Client: My target is PAX-interacting protein 1 from Lepeophtheirus salmonis: MYLILQGKTFYITPETPPSWKKIKSIVELAGGEVENNRRKDLKQIKELNKPGCDPQYIIITCEPDLHLVTDVLKAKIGVYNAEFVLSAVMKNKMDFDLSRSITTV

My starting nanobody is: QVQLQESGGGLVQAGGSLRLSCAASGRTFNIAQMGWYRQAPGKERELVATITEGGVEKYADSVRGRFTIARDNAKNTVYLQMNSLNPEDTAVYYCNAIQKRGGRYTGNSYWGQGTQVTVSS

Here is the predicted structure of the unmutated complex.
């Protein structure tokens, strides 16, 4: 059986609702790996999250924590709120990639 | 696309006050956070203060109690009231706005050109 988040690595910022621990548990149950510390090497993250491919390294954050990820946002790396990721788990369907759909516009 | 226009910078004597403003224009829906960052010569850009659409404020320790961030959601404008200024506050101050689109923040972070604040002794 293939889990919807298998092969994906997540970082979750501290104040992300409903709680860091609950989000970590849901992500892990769906097959994802959660790291306690954000990776600092933006080149490494960009290699994992190539344009046109599903992201392999995902940051989950919230509005009070957005100051913690401005460098990642500048690098255009995948950064989402928890509702986006949890909704995808509930639907058993992930669509992270708006850029893949752009090729036909 | 969101454009940010900063104003209110200038030269002020130590102990004085300034008020910075930053207005967002363009496609300004769902601006989740606005904030101020600053960069002194030879130093990295650092957080000064942020405020969410819901009014949650954060401050750097060095400005807590002296600076106040405020936001007018209807005008998509953020303000930074700077009191009790000292020469260490001298820097270029940058406005930042971050939009949320369908649960995504990527590609939706915008920066102003910066406004110079100079505090003389």
């Amino acid at each position: 059986m293939y889990l919807i988040l298998q092969g994906k690595t997540f970082y979750i910022t501290p104040e992300t609702p409903p709680s860091w621990k609950k989000i970590k548990s849901i992500v892990e149950l769906a097959g994802g790996e959660v790291e306690n510390n954000r990776r600092k090497d933006l080149k490494q993250i960009k290699e994992l999250n190539k344009p046109g491919c599903d992201p392999q390294y995902i940051i989950i954050t919230c509005e009070p924590d957005l100051h913690l990820v401005t460098d990642v946002l500048k690098a255009k790396i995948g950064v989402y709120n928890a509702e986006f990721v949890l909704s995808a788990v509930m639907k058993n369907k992930m669509d992270f990639d708006l850029s893949r759909s752009i090729t036909t516009v | 696309q969101v454009q940010l226009q900063e104003s209110g910078g200038g030269l002020v004597q130590a102990g004085g006050s300034l008020r910075l403003s930053c207005a967002a224009s363009g496609r300004t829906f769902n601006i989740a956070q606005m904030g101020w960052y600053r960069q002194a010569p030879g130093k990295e850009r650092e957080l000064v203060a942020t405020i969410t659409e819901g009014g949650v404020e954060k401050y750097a320790d060095s400005v807590r109690g002296r600076f106040t961030i405020a936001r007018d959601n209807a005008k998509n404008t953020v303000y930074l009231q700077m009191n009790s200024l000292n020469p260490e506050d001298t820097a270029v101050y940058y406005c930042n706005a971050i939009q949320k689109r369908g649960g995504r923040y990527t590609g939706n972070s915008y920066w102003g050109q910066g406004t110079q604040v100079t505090v003389s002794s």

Where do they meet?

Consultant: The target offers a helical patch, with acidic E63 beside P64, L66, H67 and L73, and a neighboring loop carrying V79, Y80 and N81. The binder's CDR1 and CDR2 face the patch, while CDR3 reaches both and pairs with the loop's backbone. Numbering is sequential along each chain, not an antibody scheme. Every structure and effect here comes from computation rather than measurement. Each variant is compared with the reference, the best design so far.

Client: Does the nanobody bind better with A32->P, I98->G and S109->N?

Consultant: No, it is predicted to bind far worse. Originally, binder A32 rests on target E63, I98 on target L66 and L73, and S109 on that same L73. The variant has no reliable pose. Proline and glycine could both alter loop shape, but no single mutation can be blamed.

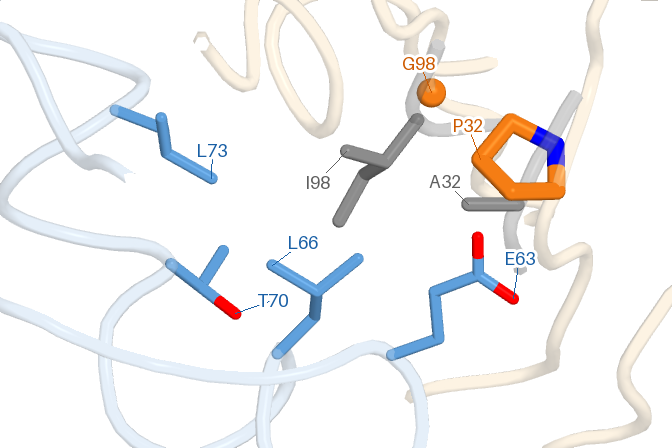
A32->P and I98->G near target E63, L66 and L73, with old side chains gray, new ones orange and target residues blue. Dashes in these pictures mark polar contacts in a single prediction; the discussion ignores those that don't recur across predictions.

Client: If T52->H and Y105->D were made, would binding suffer?

Consultant: Yes, predicted binding suffers badly, and no convincing complex emerges. Binder T52 normally touches target E63 and P64, while Y105 lies against target T61, E63, L66 and the loop from V79 to N81. Aspartate plausibly hurts by replacing that broad ring with a negative charge near E63, though H52 may contribute.

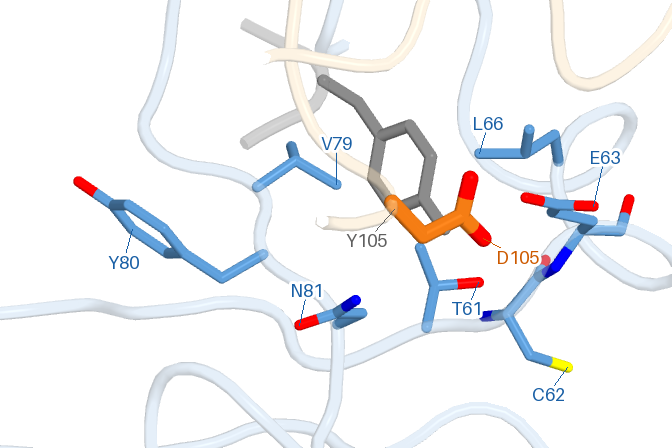
Y105->D laid onto the reference pose, near target E63, L66 and V79.

Client: Is the variant with K100->R and R104->M stronger or weaker than the reference?

Consultant: Stronger in the prediction, so it becomes the reference. In CDR3, R100 keeps lysine's salt bridge to target E63. M104 stays on target Y80, trading target F84 and L98 for S101. An uncharged chain may suit that aromatic neighbor, but the two effects aren't separated.

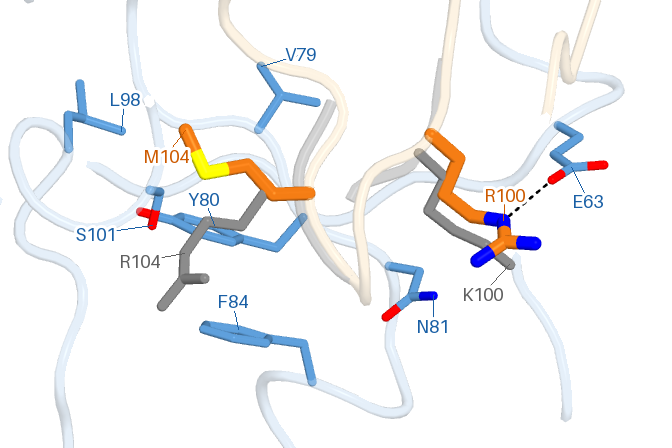
K100->R and R104->M with target E63, Y80, F84 and S101.

Client: So if I introduce G103->Y and G107->M, does binding go down?

Consultant: Yes, it is expected to drop sharply. In the reference's CDR3, G103 forms a backbone hydrogen bond with target N81, and G107 grazes target L73. Both glycines gain bulk, but the variant can't be placed reliably, so contacts don't explain the loss.

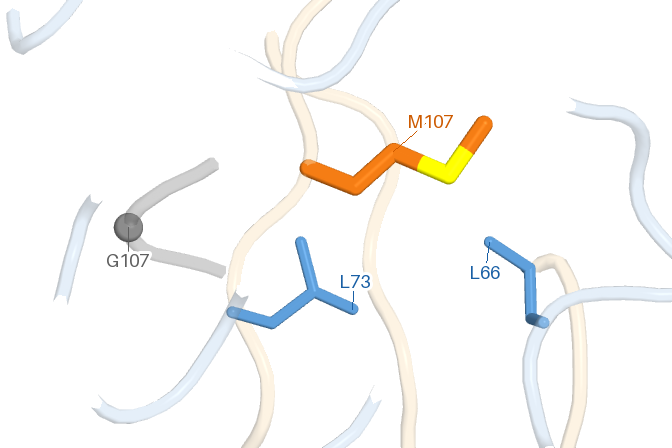
G107->M laid onto the reference pose, beside target L66 and L73.

Client: Would T50->I, G103->V and Y105->H help or hurt the interaction?

Consultant: Hurt, severely, with no dependable pose predicted. Binder T50 only brushes target H67, and G103 bonds to target N81 through its backbone. Y105 has the most packing to lose, and histidine's smaller, more polar ring may not replace it.

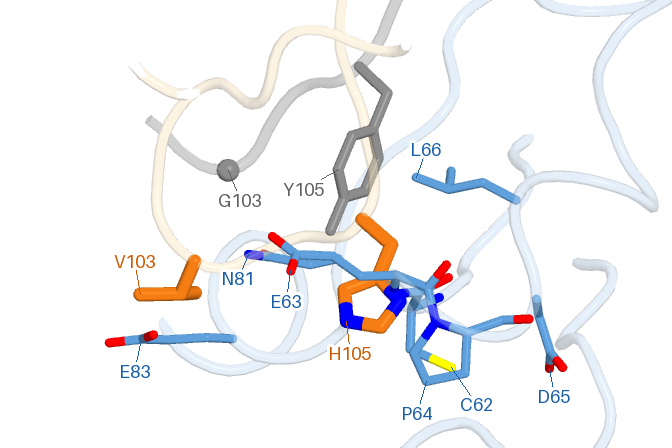
Y105->H and G103->V overlaid on the reference pose, near target E63, L66 and N81.

Client: Does it bind better with I98->F, R100->T and Y105->Q?

Consultant: No, computed binding is far worse, and the pose is uncertain. These CDR3 mutations add bulk where I98 meets target L66 and L73, remove the charge facing target E63, and take away the ring against target V79. Any of those could matter.

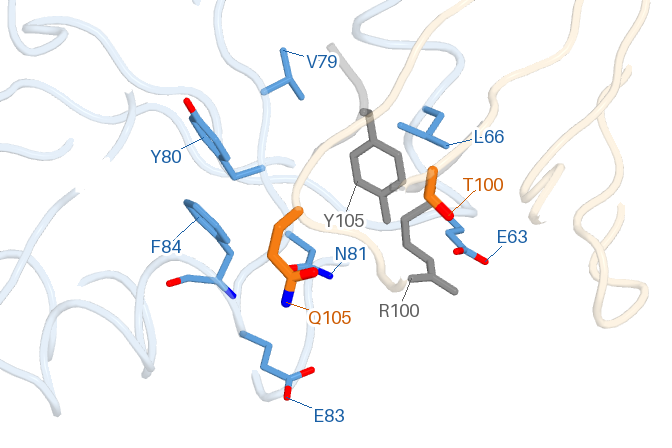
Y105->Q and R100->T overlaid on the reference pose, with target E63, V79 and N81.

Client: If I made K58->H, Q99->L and G103->Y, would binding suffer?

Consultant: No, predicted binding actually improves, and all three carry forward. Binder Y103 keeps the backbone bond to target N81, adds packing on N81, E83 and F84, and hydrogen-bonds to target S87. In CDR2, H58 gives up lysine's contacts with target E15 and P64 but gains a hydrogen bond to target H67. Binder position 99 makes no lasting contact either way. The added contacts may outweigh the lost ones, though the credit belongs to the set.

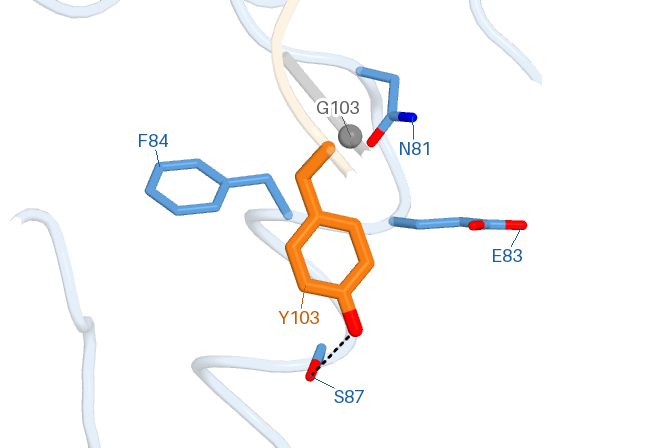
G103->Y with target N81, E83, F84 and S87.

Client: Is a variant with R100->Y, Y103->A and T106->I stronger or weaker?

Consultant: Much weaker, as modelled. Binder Y100 only skims target E63, where arginine forms a salt bridge. A103 keeps its backbone bond but packs only on target F84. Binder I106 abandons threonine's hydrogen bonds to the backbone of target I77 and V79 and touches target I102 instead. CDR1 and framework contacts also go, suggesting a wider shift.

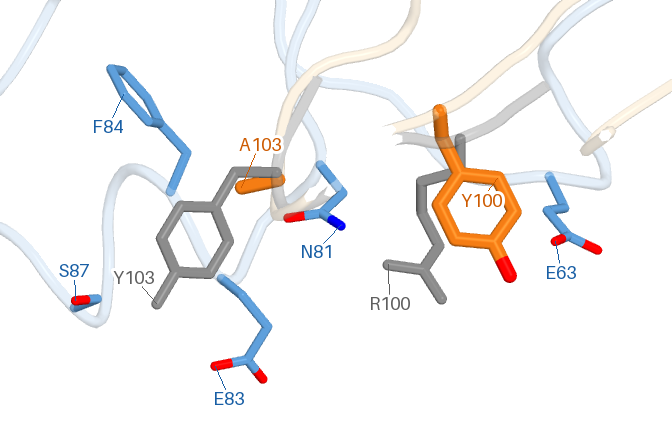
Y103->A and R100->Y with target E63, N81 and F84.

Client: So if I introduce F29->S and G107->M, does binding go down?

Consultant: No, it goes up in the prediction, making this the reference. Binder M107 settles on target L73, a hydrophobic pairing that glycine lacks. Position 29, in CDR1, has no stable contact before or after. Framework Y37 and R45 now engage target K74, while binder Q33 loses its hydrogen bond and L47 its packing. This design contains both Y103 and M107, a pair that fares badly in an earlier background, so the surrounding sequence evidently matters.

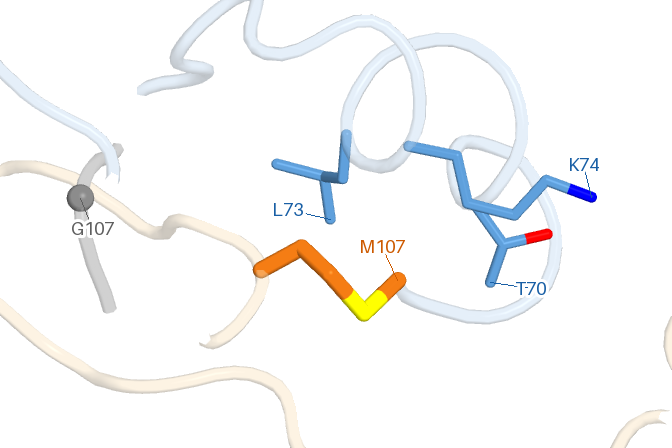
G107->M near target T70, L73 and K74, with the old binder laid onto the new pose.

Client: Would Y105->P and S109->T help or hurt?

Consultant: Hurt greatly, by the prediction, leaving no trustworthy pose. Binder S109 has no regular partner in this reference, whereas Y105 packs widely and pairs with the backbone of target V79. Proline lacks both the aromatic ring and a backbone NH, making it the likelier cause.

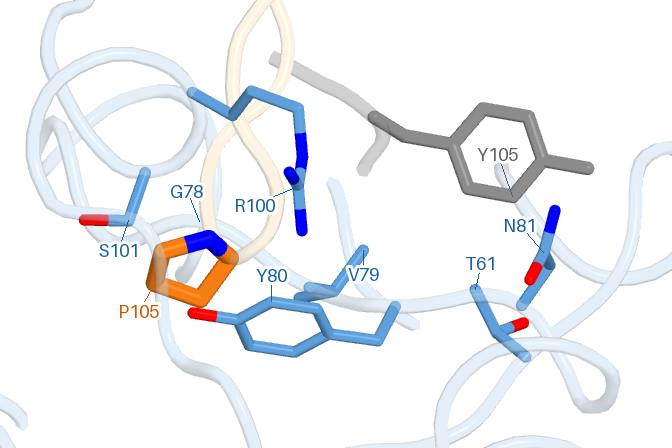
Y105->P laid onto the reference pose, near target T61, V79 and N81.

Client: Does it bind better with H58->T, R100->H and T106->Y?

Consultant: No, modelled binding is worse. Binder position 58 still touches target H67, and 106 still only grazes target L73. The clearest local change is at binder 100, where mostly neutral histidine trades the salt bridge with target E63 for a hydrogen bond to target N81. Framework Y37 also leaves target K74.

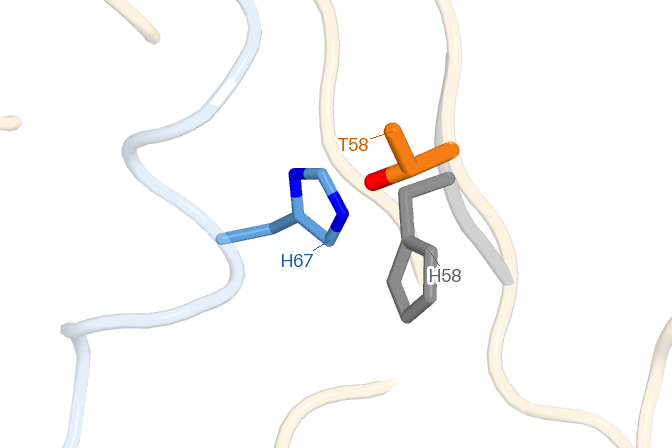
H58->T beside target H67.

Client: If G54->F and R100->D were made, would binding suffer?

Consultant: Yes, the predicted loss is large. In CDR2, F54 packs against target E63, which glycine hardly reaches, but binder D100 loses the salt bridge and finds no other partner. An acid near E63 is plausibly repelled. Binder Y37 and Y103 also lose some packing.

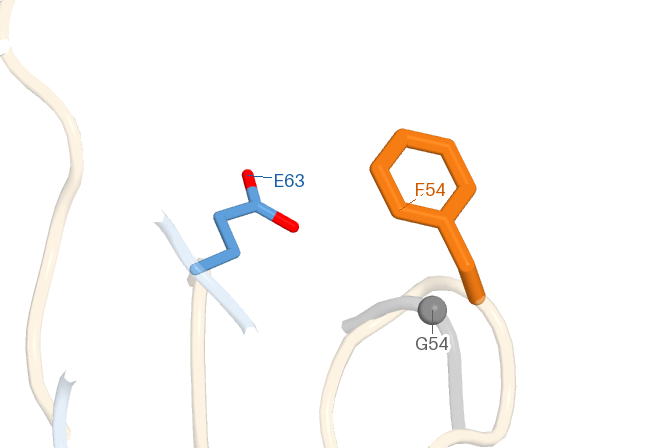
G54->F beside target E63.

Client: Is the variant with T52->A, G102->D and N108->D stronger or weaker?

Consultant: Far weaker, as computed. Binder A52 still touches target E63, D102 turns a glancing contact with target N81 into a backbone hydrogen bond, and position 108 remains unengaged. Those contacts don't explain the drop. Framework Y37 and R45 do release target K74, and two extra acids may suit a site bearing E63 and E83 poorly.

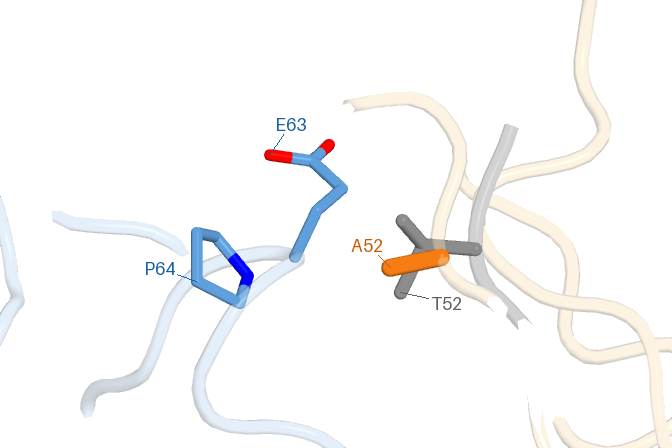
T52->A with target E63 and P64.

Client: So if I introduce I98->V and M104->R, does binding go down?

Consultant: No, it is expected to hold steady, and the reference stays. The smaller binder V98 still reaches target L66 and L73. Binder R104 loses target G78 but keeps Y80, so either long side chain seems to serve there.

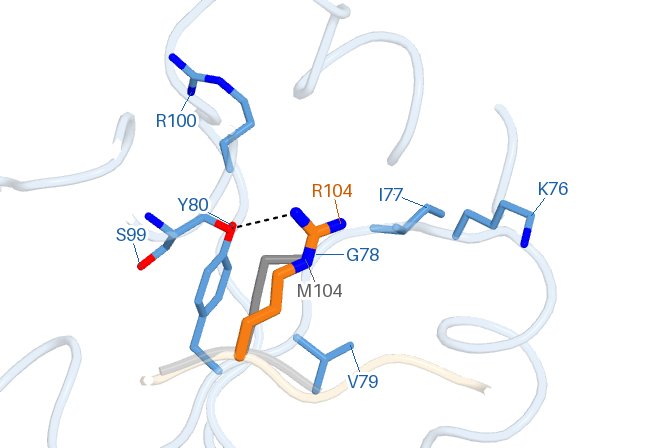
M104->R near target G78, V79 and Y80.

Client: Would E53->I and R101->H help or hurt?

Consultant: Neither, really, in the prediction, so they aren't kept. Binder I53 removes a negative charge near target E63 and makes a backbone hydrogen bond to it. H101 shifts a faint contact from target I102 and T103 to L98. Meanwhile binder R100 loses its salt bridge. Gains and losses may cancel, or that bridge may be dispensable.

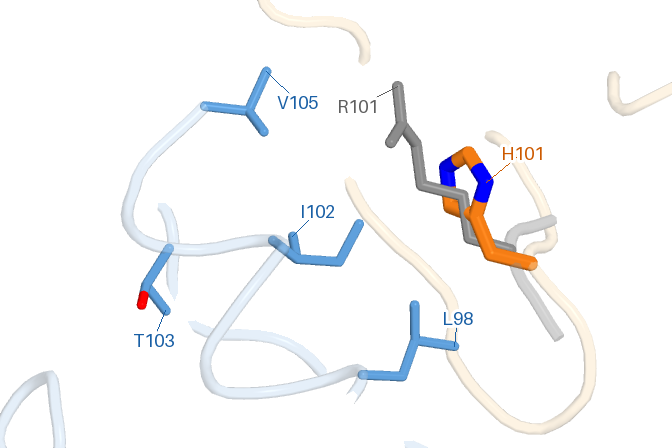
R101->H near target L98, I102 and T103.

Client: Does it bind better with N108->Y and S109->G?

Consultant: No, predicted binding is much worse. These CDR3 positions go from no lasting contact to brushing the target's tail around I102. Binder Y37 loses target K74, and Y105 loses target C62. The effect may be indirect, through the shape of CDR3.

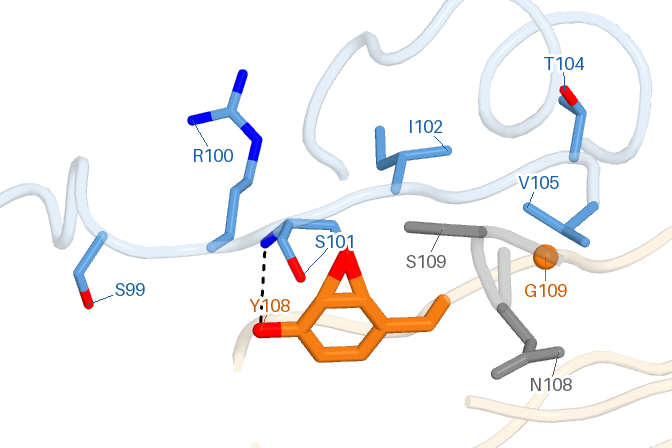
N108->Y and S109->G near target S99, S101, I102 and T104.

Client: If I made H58->L and S109->H, would binding suffer?

Consultant: Yes, heavily, and no credible pose is predicted. Binder H58 normally rests on target H67, while S109 has no consistent partner. Leucine loses histidine's polarity and H109 adds bulk, but without a pose the cause stays open.

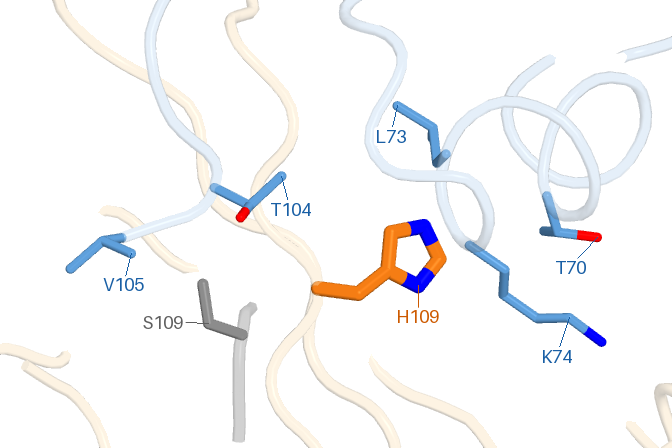
S109->H laid onto the reference pose, near target T70, L73 and K74.

Client: Is the variant with I98->P and Y103->G stronger or weaker?

Consultant: Neither, it is predicted to be about on par, so the reference stands. Binder P98 still covers target L66 and L73. G103 loses the ring's packing but keeps the backbone bond to target N81, and binder Q33 and L47 regain their earlier contacts. Tyrosine at 103 therefore looks optional, at least in this setting.

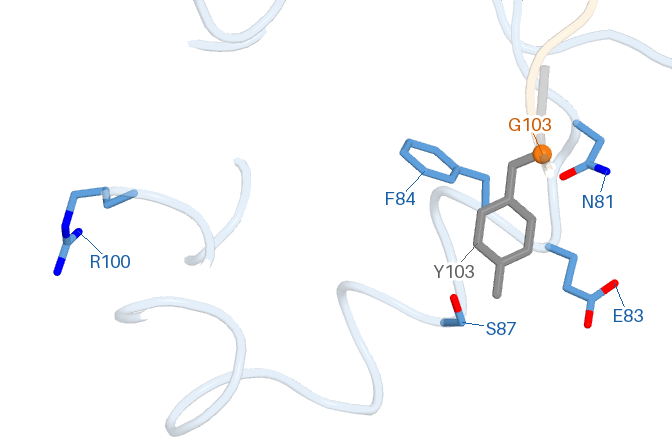
Y103->G with target N81, E83 and F84.

Client: Which design comes out best overall?

Consultant: The one carrying F29->S, K58->H, Q99->L, K100->R, G103->Y, R104->M and G107->M. It has a confidently modelled interface and is predicted to bind far better than the start.

Its sequence is: QVQLQESGGGLVQAGGSLRLSCAASGRTSNIAQMGWYRQAPGKERELVATITEGGVEHYADSVRGRFTIARDNAKNTVYLQMNSLNPEDTAVYYCNAILRRGYMYTMNSYWGQGTQVTVSS

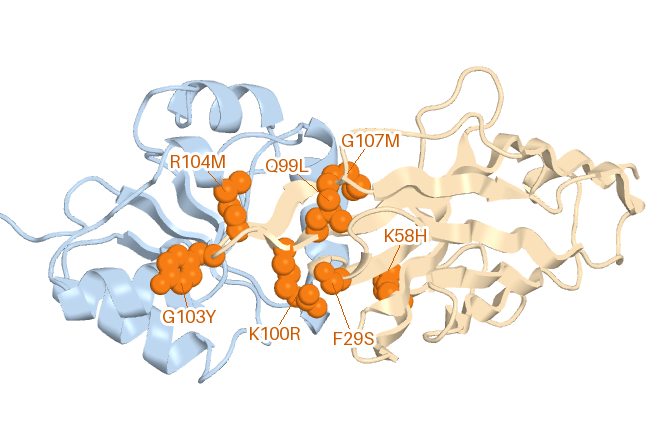
The final complex, with the target pale blue, the binder pale orange and side chains that differ from the start as orange spheres.

Client: What does this target want from a binder?

Consultant: The predictions favor a CDR3 that pairs its backbone with target V79 and N81, through binder positions 105 and 103, and covers target L66 and L73 with nonpolar side chains. That means tyrosine at binder 105, methionine at 107 and a compact hydrophobic residue at 98. They also favor arginine at binder 100, facing target E63, and histidine at 58, against target H67. There is latitude at binder 103, which takes tyrosine or glycine, and at 104, which takes methionine or arginine.

They argue against replacing binder Y105, removing the positive charge at 100, adding acids to CDR3 or altering S109 despite its sparse contact. Every variant doing so has weaker predicted binding, though each carries several mutations, so these remain inferences about individual positions.